Researcher: The target is Extracellular matrix regulatory protein A, with this sequence: MTIKLINIGFGNIISANRMISIVSPESAPIKRMIQDARDRGMLIDATYGRRTRAVVVMDSDHIILSAVQPETVAHRLSVKEEIMDEGQG

The starting binder is: DLEEEIEKLSEEQRRYLKRALKIVELILKYMAEDDDDADIEVYFPADKKLARILRRASRRLNKRIEKKYGKKLKRIKLKSANDDDDDD

The predicted pose of the binder on its target:
């Protein structure tokens, strides 16, 4: 079994095998989902202080906030990802 | 029919599907509880076959939640991780 690693911004590497979904943080239902995860201690903020662009839901029920757009994260799932991410745009 | 397709999935695929549907359900419940009509798109790291099954199961779930809350809910747009171009 091959472990696929995905960069979700700023060198934050996660296992694609553990990822369930990616969604935009723009809507109220998603913001509520984020707050619920925060209240349960299950929120991981990987934005490094930048604006949240994507909400990544993991199979552990953790929610990860990323400053990378949802479309970009989704694209990285469809291609072979390198372990290290250099030259972030 | 849908149940047959789910049964043909591997255990790993079924586990993924179950978890993905829990997320969809949670979003729908929040939409229903909060009277939210937002347009929501969710990207799933699923191949085209699994994504199709997920979409079908999600539609059934949407109707179940609508019945439970007595209100119409917008559909959640479920997109495959490999874009709209699933080509064969």
């Amino acid at each position: 079994m091959t472990i696929k690693l995905i960069n979700i911004g700023f060198g934050n590497i996660i296992s694609a095998n553990r990822m369930i979904s990616i969604v935009s943080p723009e809507s109220a239902p998603i913001k509520r989902m984020i707050q619920d995860a925060r209240d349960r201690g299950m929120l991981i903020d990987a934005t490094y202080g930048r604006r949240t662009r994507a909400v990544v839901v993991m199979d552990s029920d953790h929610i990860i906030l990323s400053a990378v757009q949802p479309e970009t994260v989704a694209h990285r799932l469809s291609v072979k990802e390198e372990i290290m991410d250099e030259g972030q745009g | 029919d849908l149940e047959e397709e789910i049964e043909k999935l591997s255990e790993e695929q079924r586990r993924y599907l179950k978890r993905a549907l829990k997320i969809v359900e949670l979003i729908l419940k929040y939409m229903a509880e909060d009277d939210d009509d937002a347009d929501i798109e969710v990207y799933f790291p699923a191949d085209k076959k699994l994504a199709r099954i997920l979409r079908r199961a999600s539609r059934r779930l949407n109707k179940r939640i609508e019945k439970k809350y007595g209100k119409k809910l917008k559909r959640i747009k479920l997109k495959s991780a490999n874009d709209d171009d699933d080509d064969d």

Everything said here about binding comes from computed predictions of structure, with nothing measured.

The first candidate is A20V, in the binder's second helix, where alanine only grazes the target's I20. How does it fare?

Modeller: It is expected to be a weaker binder, so the starting design remains the parent sequence. Valine packs against the target's I20 and binder R19 gains a salt bridge to target D59, but binder F44 loses contact with target S21. The extra bulk may disturb the neighbouring packing.

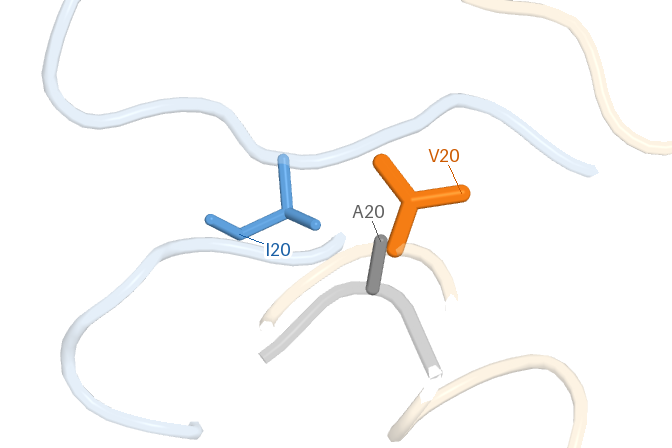
A20V beside target I20, with the old side chain gray, the new one orange and target residues blue. These views use one predicted model apiece and draw its polar contacts as dashes; the text follows the consensus of the predictions, so the two can differ.

Researcher: What about Y16W, E41R, A81N and N82L together? Binder Y16 packs on target I20 and hydrogen-bonds to its backbone, and A81 rests on target L77. Binder E41 and N82 make only glancing contacts.

Modeller: This is expected to be a much weaker binder. Tryptophan keeps the packing but loses the hydrogen bond, and N81 lies against target A74 instead of L77. R41 and L82 add little. Either loss could matter, but the four substitutions cannot be separated.

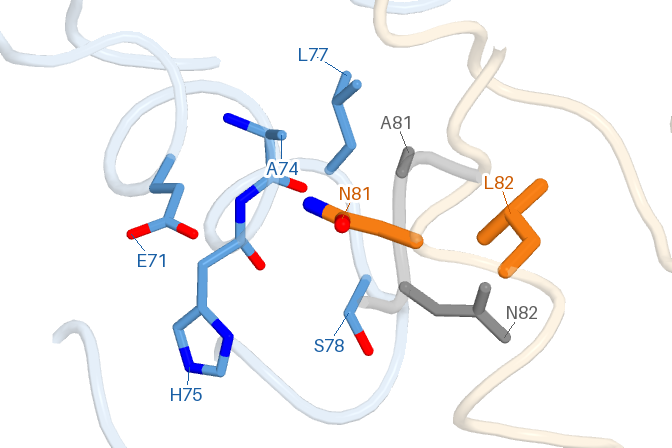
A81N and N82L near target A74, L77 and S78.

Researcher: Another candidate combines Y16E, R19L, E33D and E41D. Besides Y16 and E41, that changes E33, which pairs with target R32, and R19, which packs on target I20 and D59, bonds to the D59 backbone and forms a salt bridge with D61.

Modeller: A far weaker binder is expected. E16 has no stable contact, and L19 keeps only the packing on target I20. D33 preserves its salt bridge, D41 stays peripheral, and binder F44 gains contact with I20. Removing a positive charge and adding a negative one near the target's aspartates probably contributes.

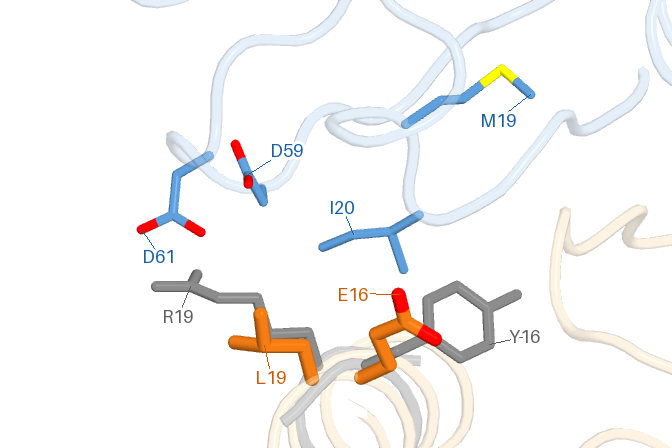
R19L and Y16E near target I20, D59 and D61.

Researcher: And Y43I? This tyrosine in the binder's first strand makes a backbone hydrogen bond with target I22 and packs on I22, P70, E71 and A74.

Modeller: That is expected to be a stronger binder, and it becomes the parent sequence. Isoleucine keeps the backbone bond and all the packing except on target E71. Its branched side chain favors strand geometry and may fit this nonpolar patch more neatly.

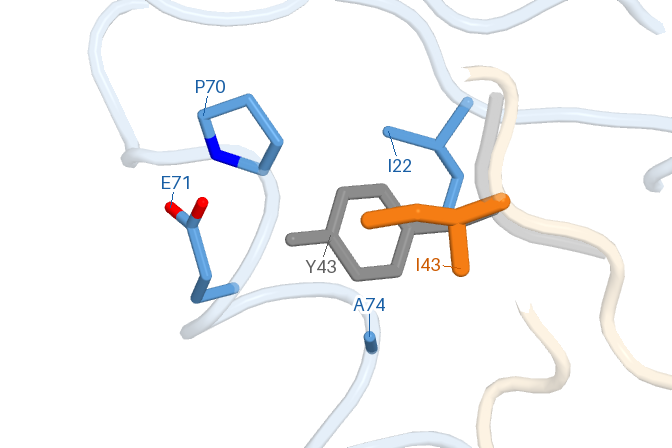
Y43I with target I22, P70, E71 and A74.

Researcher: Next come P45N and N82Y, both in binder loops. The proline packs on target M19, I20 and L77, while the asparagine just brushes target S78.

Modeller: With both, the design is expected to be a stronger binder, so they join Y43I in the parent sequence. N45 hydrogen-bonds to the backbone of target A16 and M19, pairs backbone to backbone with I20, and still touches L77. Y82 packs on target L77 and S78. Unlike proline, asparagine has a backbone NH to donate, which plausibly extends the strand pairing, though either substitution could supply the gain.

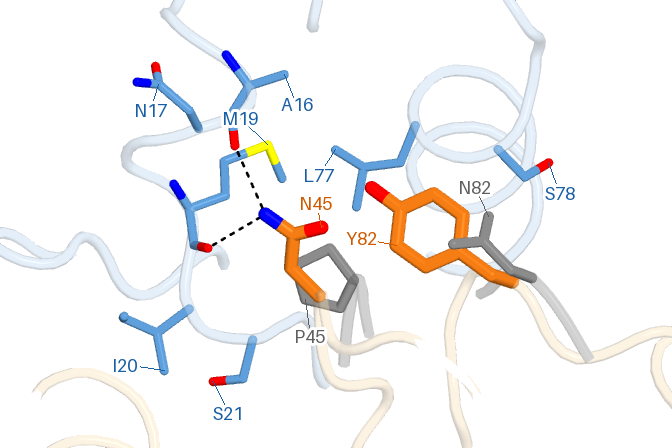
P45N and N82Y with target A16, M19, I20, L77 and S78.

Researcher: What does A81W do? The binder's alanine now sits against target A74 and L77.

Modeller: It gives what is expected to be a much weaker binder. Tryptophan keeps those contacts and reaches target S78, but binder I43 loses its packing on target I22 and P70, and binder Y82 leaves L77. The large ring seems to wedge its neighbours away.

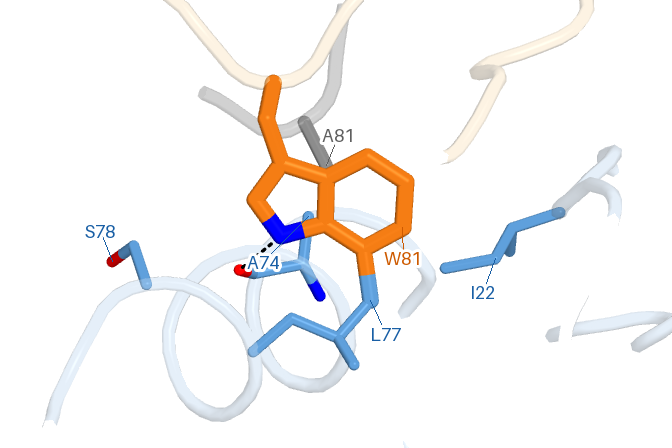
A81W among target I22, A74, L77 and S78.

Researcher: Consider R19N with A20K. The binder's arginine engages target I20, D59 and D61, and the alanine hardly reaches I20.

Modeller: The pair is expected to make a weaker binder. N19 loses the hydrogen bond and salt bridge. K20 packs on target I20, while binder Y16 loses its hydrogen bond there and binder I23 its packing. Shorter reach at 19 and crowding at 20 are both plausible causes.

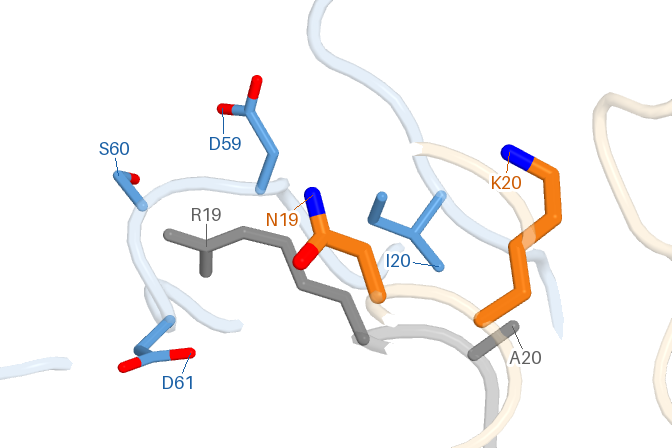
R19N and A20K near target I20, D59 and D61.

Researcher: How about L26T, where the binder's second helix packs on target M33?

Modeller: It is expected to be about as strong a binder as the parent sequence, which stays unchanged. Threonine makes no lasting contact with the target, suggesting that the leucine's contact contributes little.

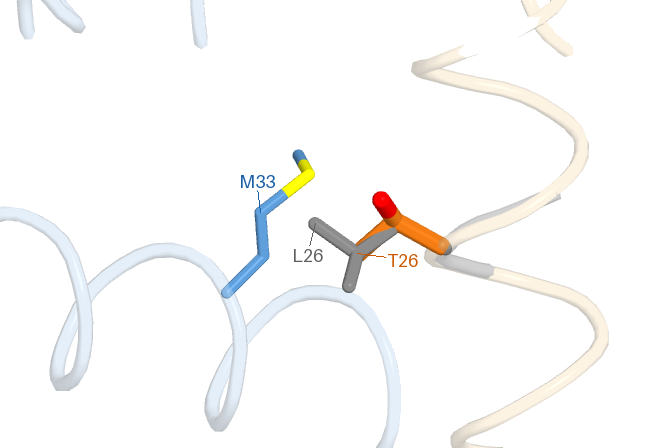
L26T beside target M33.

Researcher: And A20F, replacing the alanine that skims target I20?

Modeller: Here a weaker binder is expected. Phenylalanine packs on I20, but binder F44 comes away from target S21, and binder N45 loses its bonds to target A16 and M19. As with valine, added bulk appears to unsettle the adjacent strand.

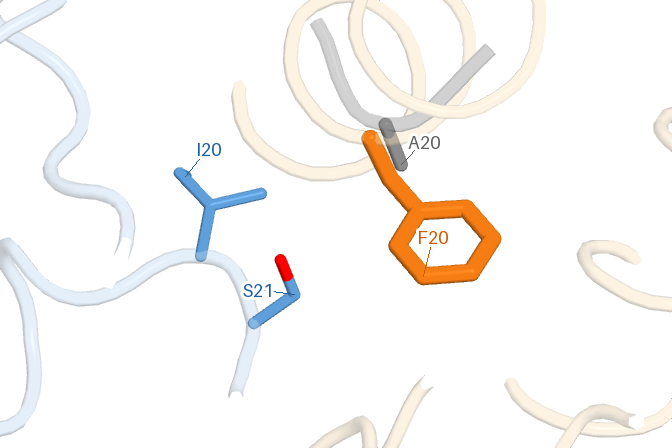
A20F next to target I20 and S21.

Researcher: Take L26N, E41M, F44I and Y82A. Binder L26 touches target M33, and E41 grazes I22 and V23. Binder F44 packs on target I20 and S21, and Y82 on L77 and S78.

Modeller: That candidate is expected to be a weaker binder. N26 loses contact, and M41, I44 and A82 scarcely reach the target. Since L26T gives up the same contact without cost, losing the two aromatic rings is the likelier cause, though neither is tested alone.

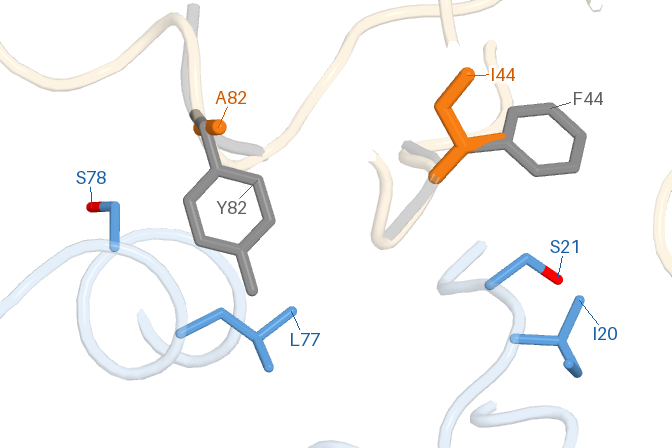
F44I and Y82A with target I20, S21, L77 and S78.

Researcher: What happens with A20R, I23Y, E41L and I43D? Binder A20 and E41 are marginal contacts, I23 packs on target I20 and V57, and I43 pairs with target I22 while covering P70 and A74.

Modeller: The result is expected to be a far weaker binder, and its pose shifts. R20 bonds to the target's M19 backbone, and Y23 bonds to S21 and reaches M33. L41 takes over the pairing with target I22, while D43 pairs with I20. Binder D36 and A38 gain contacts, but Y16 and L26 lose theirs. The strand has slipped by two residues, perhaps because aspartate suits the nonpolar patch poorly or the bulkier helix no longer fits.

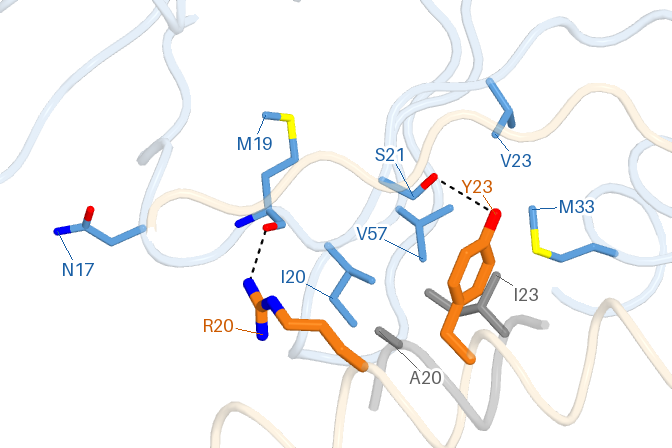
I23Y and A20R near target M19, I20, S21, M33 and V57.

Researcher: Now R19L, D36E, I43V and Y82A. Binder R19 engages target I20, D59 and D61, and D36 rests on P29 from a loop. Binder I43 covers target I22, P70 and A74, and Y82 covers L77 and S78.

Modeller: Together they are expected to yield a weaker binder. L19 retains packing but no polar bonds, and E36 moves to target A28. V43 keeps only its backbone bond, A82 barely meets the target, and binder A81 loses target A74. Thinner packing and the missing arginine may share the blame.

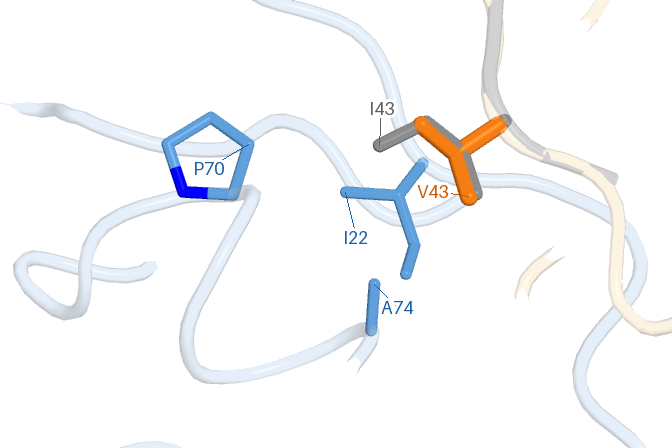
I43V with target I22, P70 and A74.

Researcher: What of D34L? That aspartate, late in the binder's second helix, forms a salt bridge with target R32.

Modeller: It is expected to be neither a stronger nor a weaker binder, and is not carried forward. Leucine trades the salt bridge for packing on target A28, apparently an even exchange.

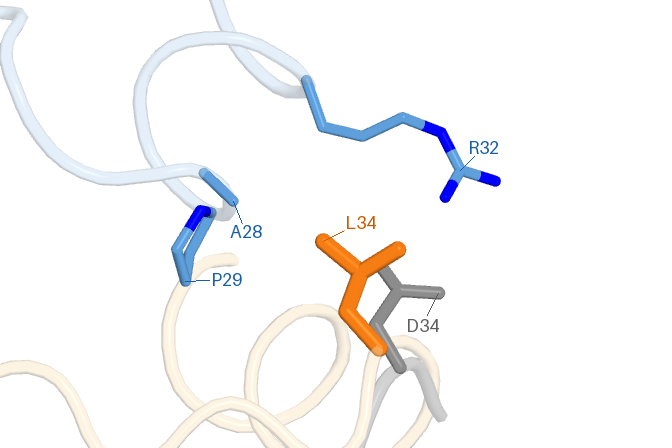
D34L near target A28, P29 and R32.

Researcher: Suppose D34L comes with E41K, changing both that partner of target R32 and the glutamate that brushes target I22 and V23.

Modeller: A comparable binder is expected, so the parent sequence stands. L34 again packs on target A28, and K41 forms a salt bridge with target E71. That bridge brings no evident gain, perhaps because water competes for both charges.

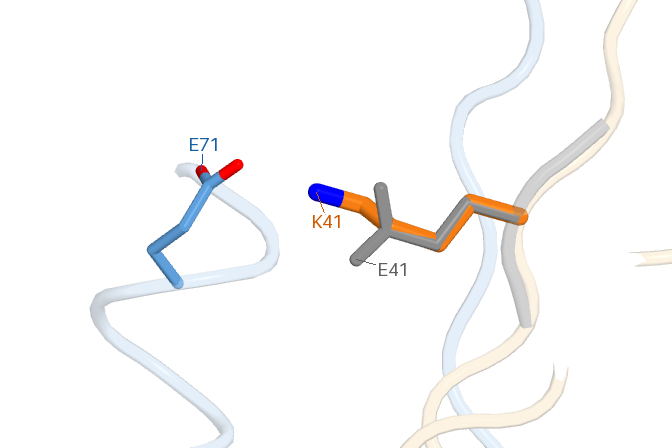
E41K beside target E71.

Researcher: Another candidate has Y16W, I40Q, I43A and N45R. Binder Y16 bonds to target I20, I40 packs on S27 and P29, I43 covers I22, P70 and A74, and N45 bonds to A16, M19 and I20.

Modeller: This one is expected to be a much weaker binder. Its placement on the target is too uncertain to describe any contacts. Changing three anchors along and just after the strand may remove too much support, but no single substitution can be blamed.

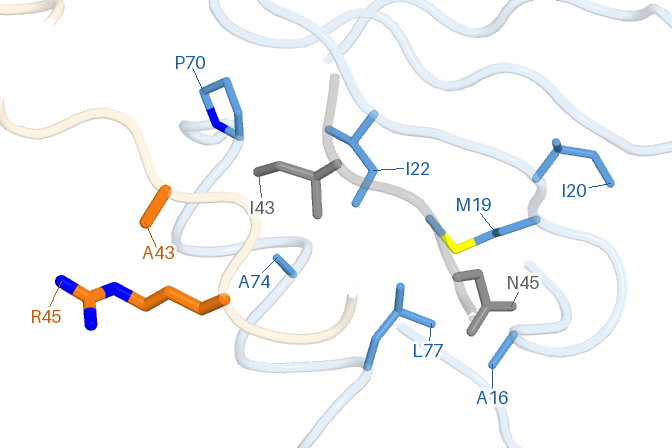
N45R and I43A laid onto the parent sequence's pose, near target A16, M19, I20, I22, P70 and A74.

Researcher: How do D1S, Y30N, D34L and N62R fare? Binder Y30 packs on target P29, R32 and M33, and D34 pairs with R32. Binder D1, at the chain's start, and N62, in the third helix, have no regular target contact.

Modeller: They are expected to produce a stronger binder, and all four enter the parent sequence. N30 hydrogen-bonds to the target's P29 backbone and packs on P29 and R32, while L34 packs on A28 and R32. S1 and R62 remain off the interface. D34L alone is neutral, so the gain may come from N30, its fit with L34, or indirect effects of the other two.

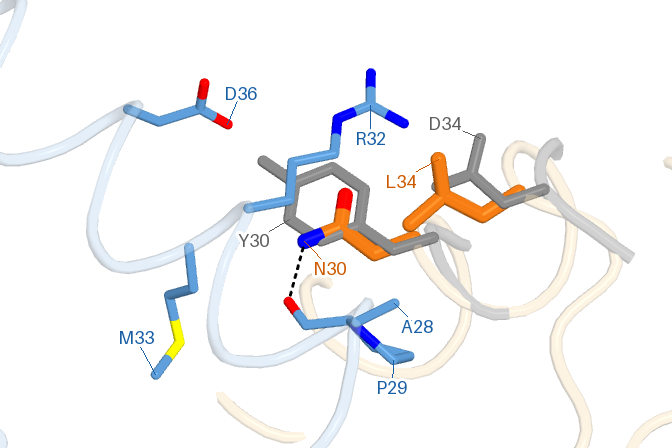
Y30N and D34L with target A28, P29, R32 and M33.

Researcher: And Y16F with I65V? Binder Y16 packs on and bonds to target I20, while I65, in the third helix, has no persistent target contact.

Modeller: This is expected to be a similarly strong binder, and neither substitution is kept. F16 retains the packing without the hydrogen bond, and V65 stays clear of the target. The hydroxyl therefore seems dispensable, so its loss alone probably does not explain the Y16W candidates.

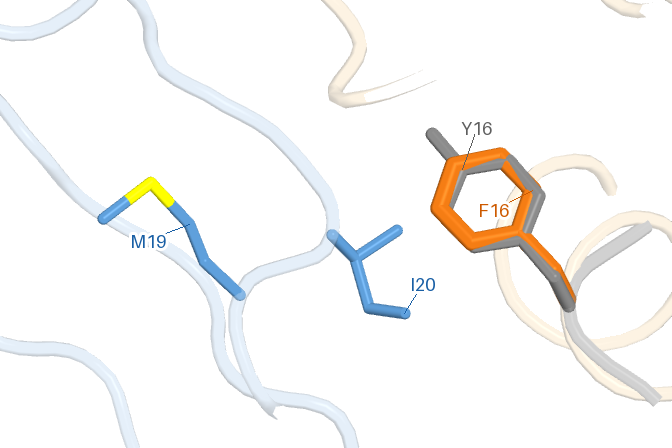
Y16F near target M19 and I20.

Researcher: Which design is best overall?

Modeller: The one carrying D1S, Y30N, D34L, Y43I, P45N, N62R and N82Y. It has a confidently modelled interface and is expected to be a far stronger binder than the starting design. Its sequence is: SLEEEIEKLSEEQRRYLKRALKIVELILKNMAELDDDADIEVIFNADKKLARILRRASRRLRKRIEKKYGKKLKRIKLKSAYDDDDDD

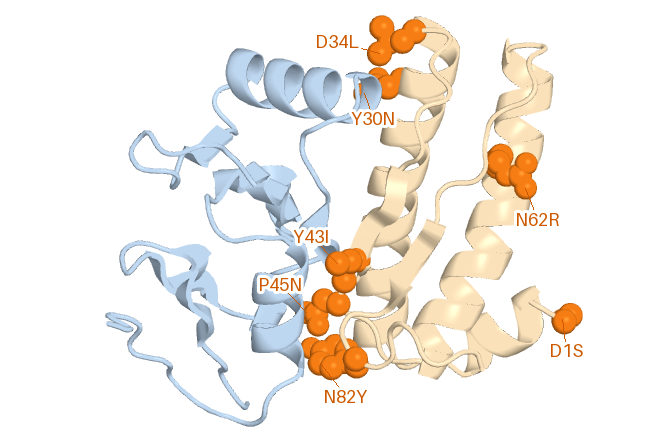
The whole final complex, with the target pale blue, the binder pale orange and side chains that differ from the start as orange spheres.

Researcher: What does this target want from a binder?

Modeller: The predictions favor a strand paired with the target's backbone at I20 and I22, with a helix packed alongside. On the binder, they favor isoleucine at 43 against target I22, P70 and A74, phenylalanine at 44 over I20 and S21, and asparagine at 45 to bond with exposed backbone. Against target L77, they favor a small residue at 81 beside tyrosine at 82.

In the binder's helix, they favor tyrosine or phenylalanine at 16, arginine at 19 reaching toward target D59, and alanine at 20. Nonpolar contacts from binder I23, I27, I40 and V42 persist in the best design, as does the salt bridge from E33 to target R32. Asparagine at 30 with leucine at 34 appears to suit the surface around target P29. Several of these preferences rest on combined substitutions, while positions 26 and 41 look tolerant.

The clearest thing to avoid is bulk at binder positions 20 and 81, where a new contact comes at the neighbours' expense. Candidates that shrink or charge position 43, or replace R19, are also predicted to be weaker binders, though always with other changes present.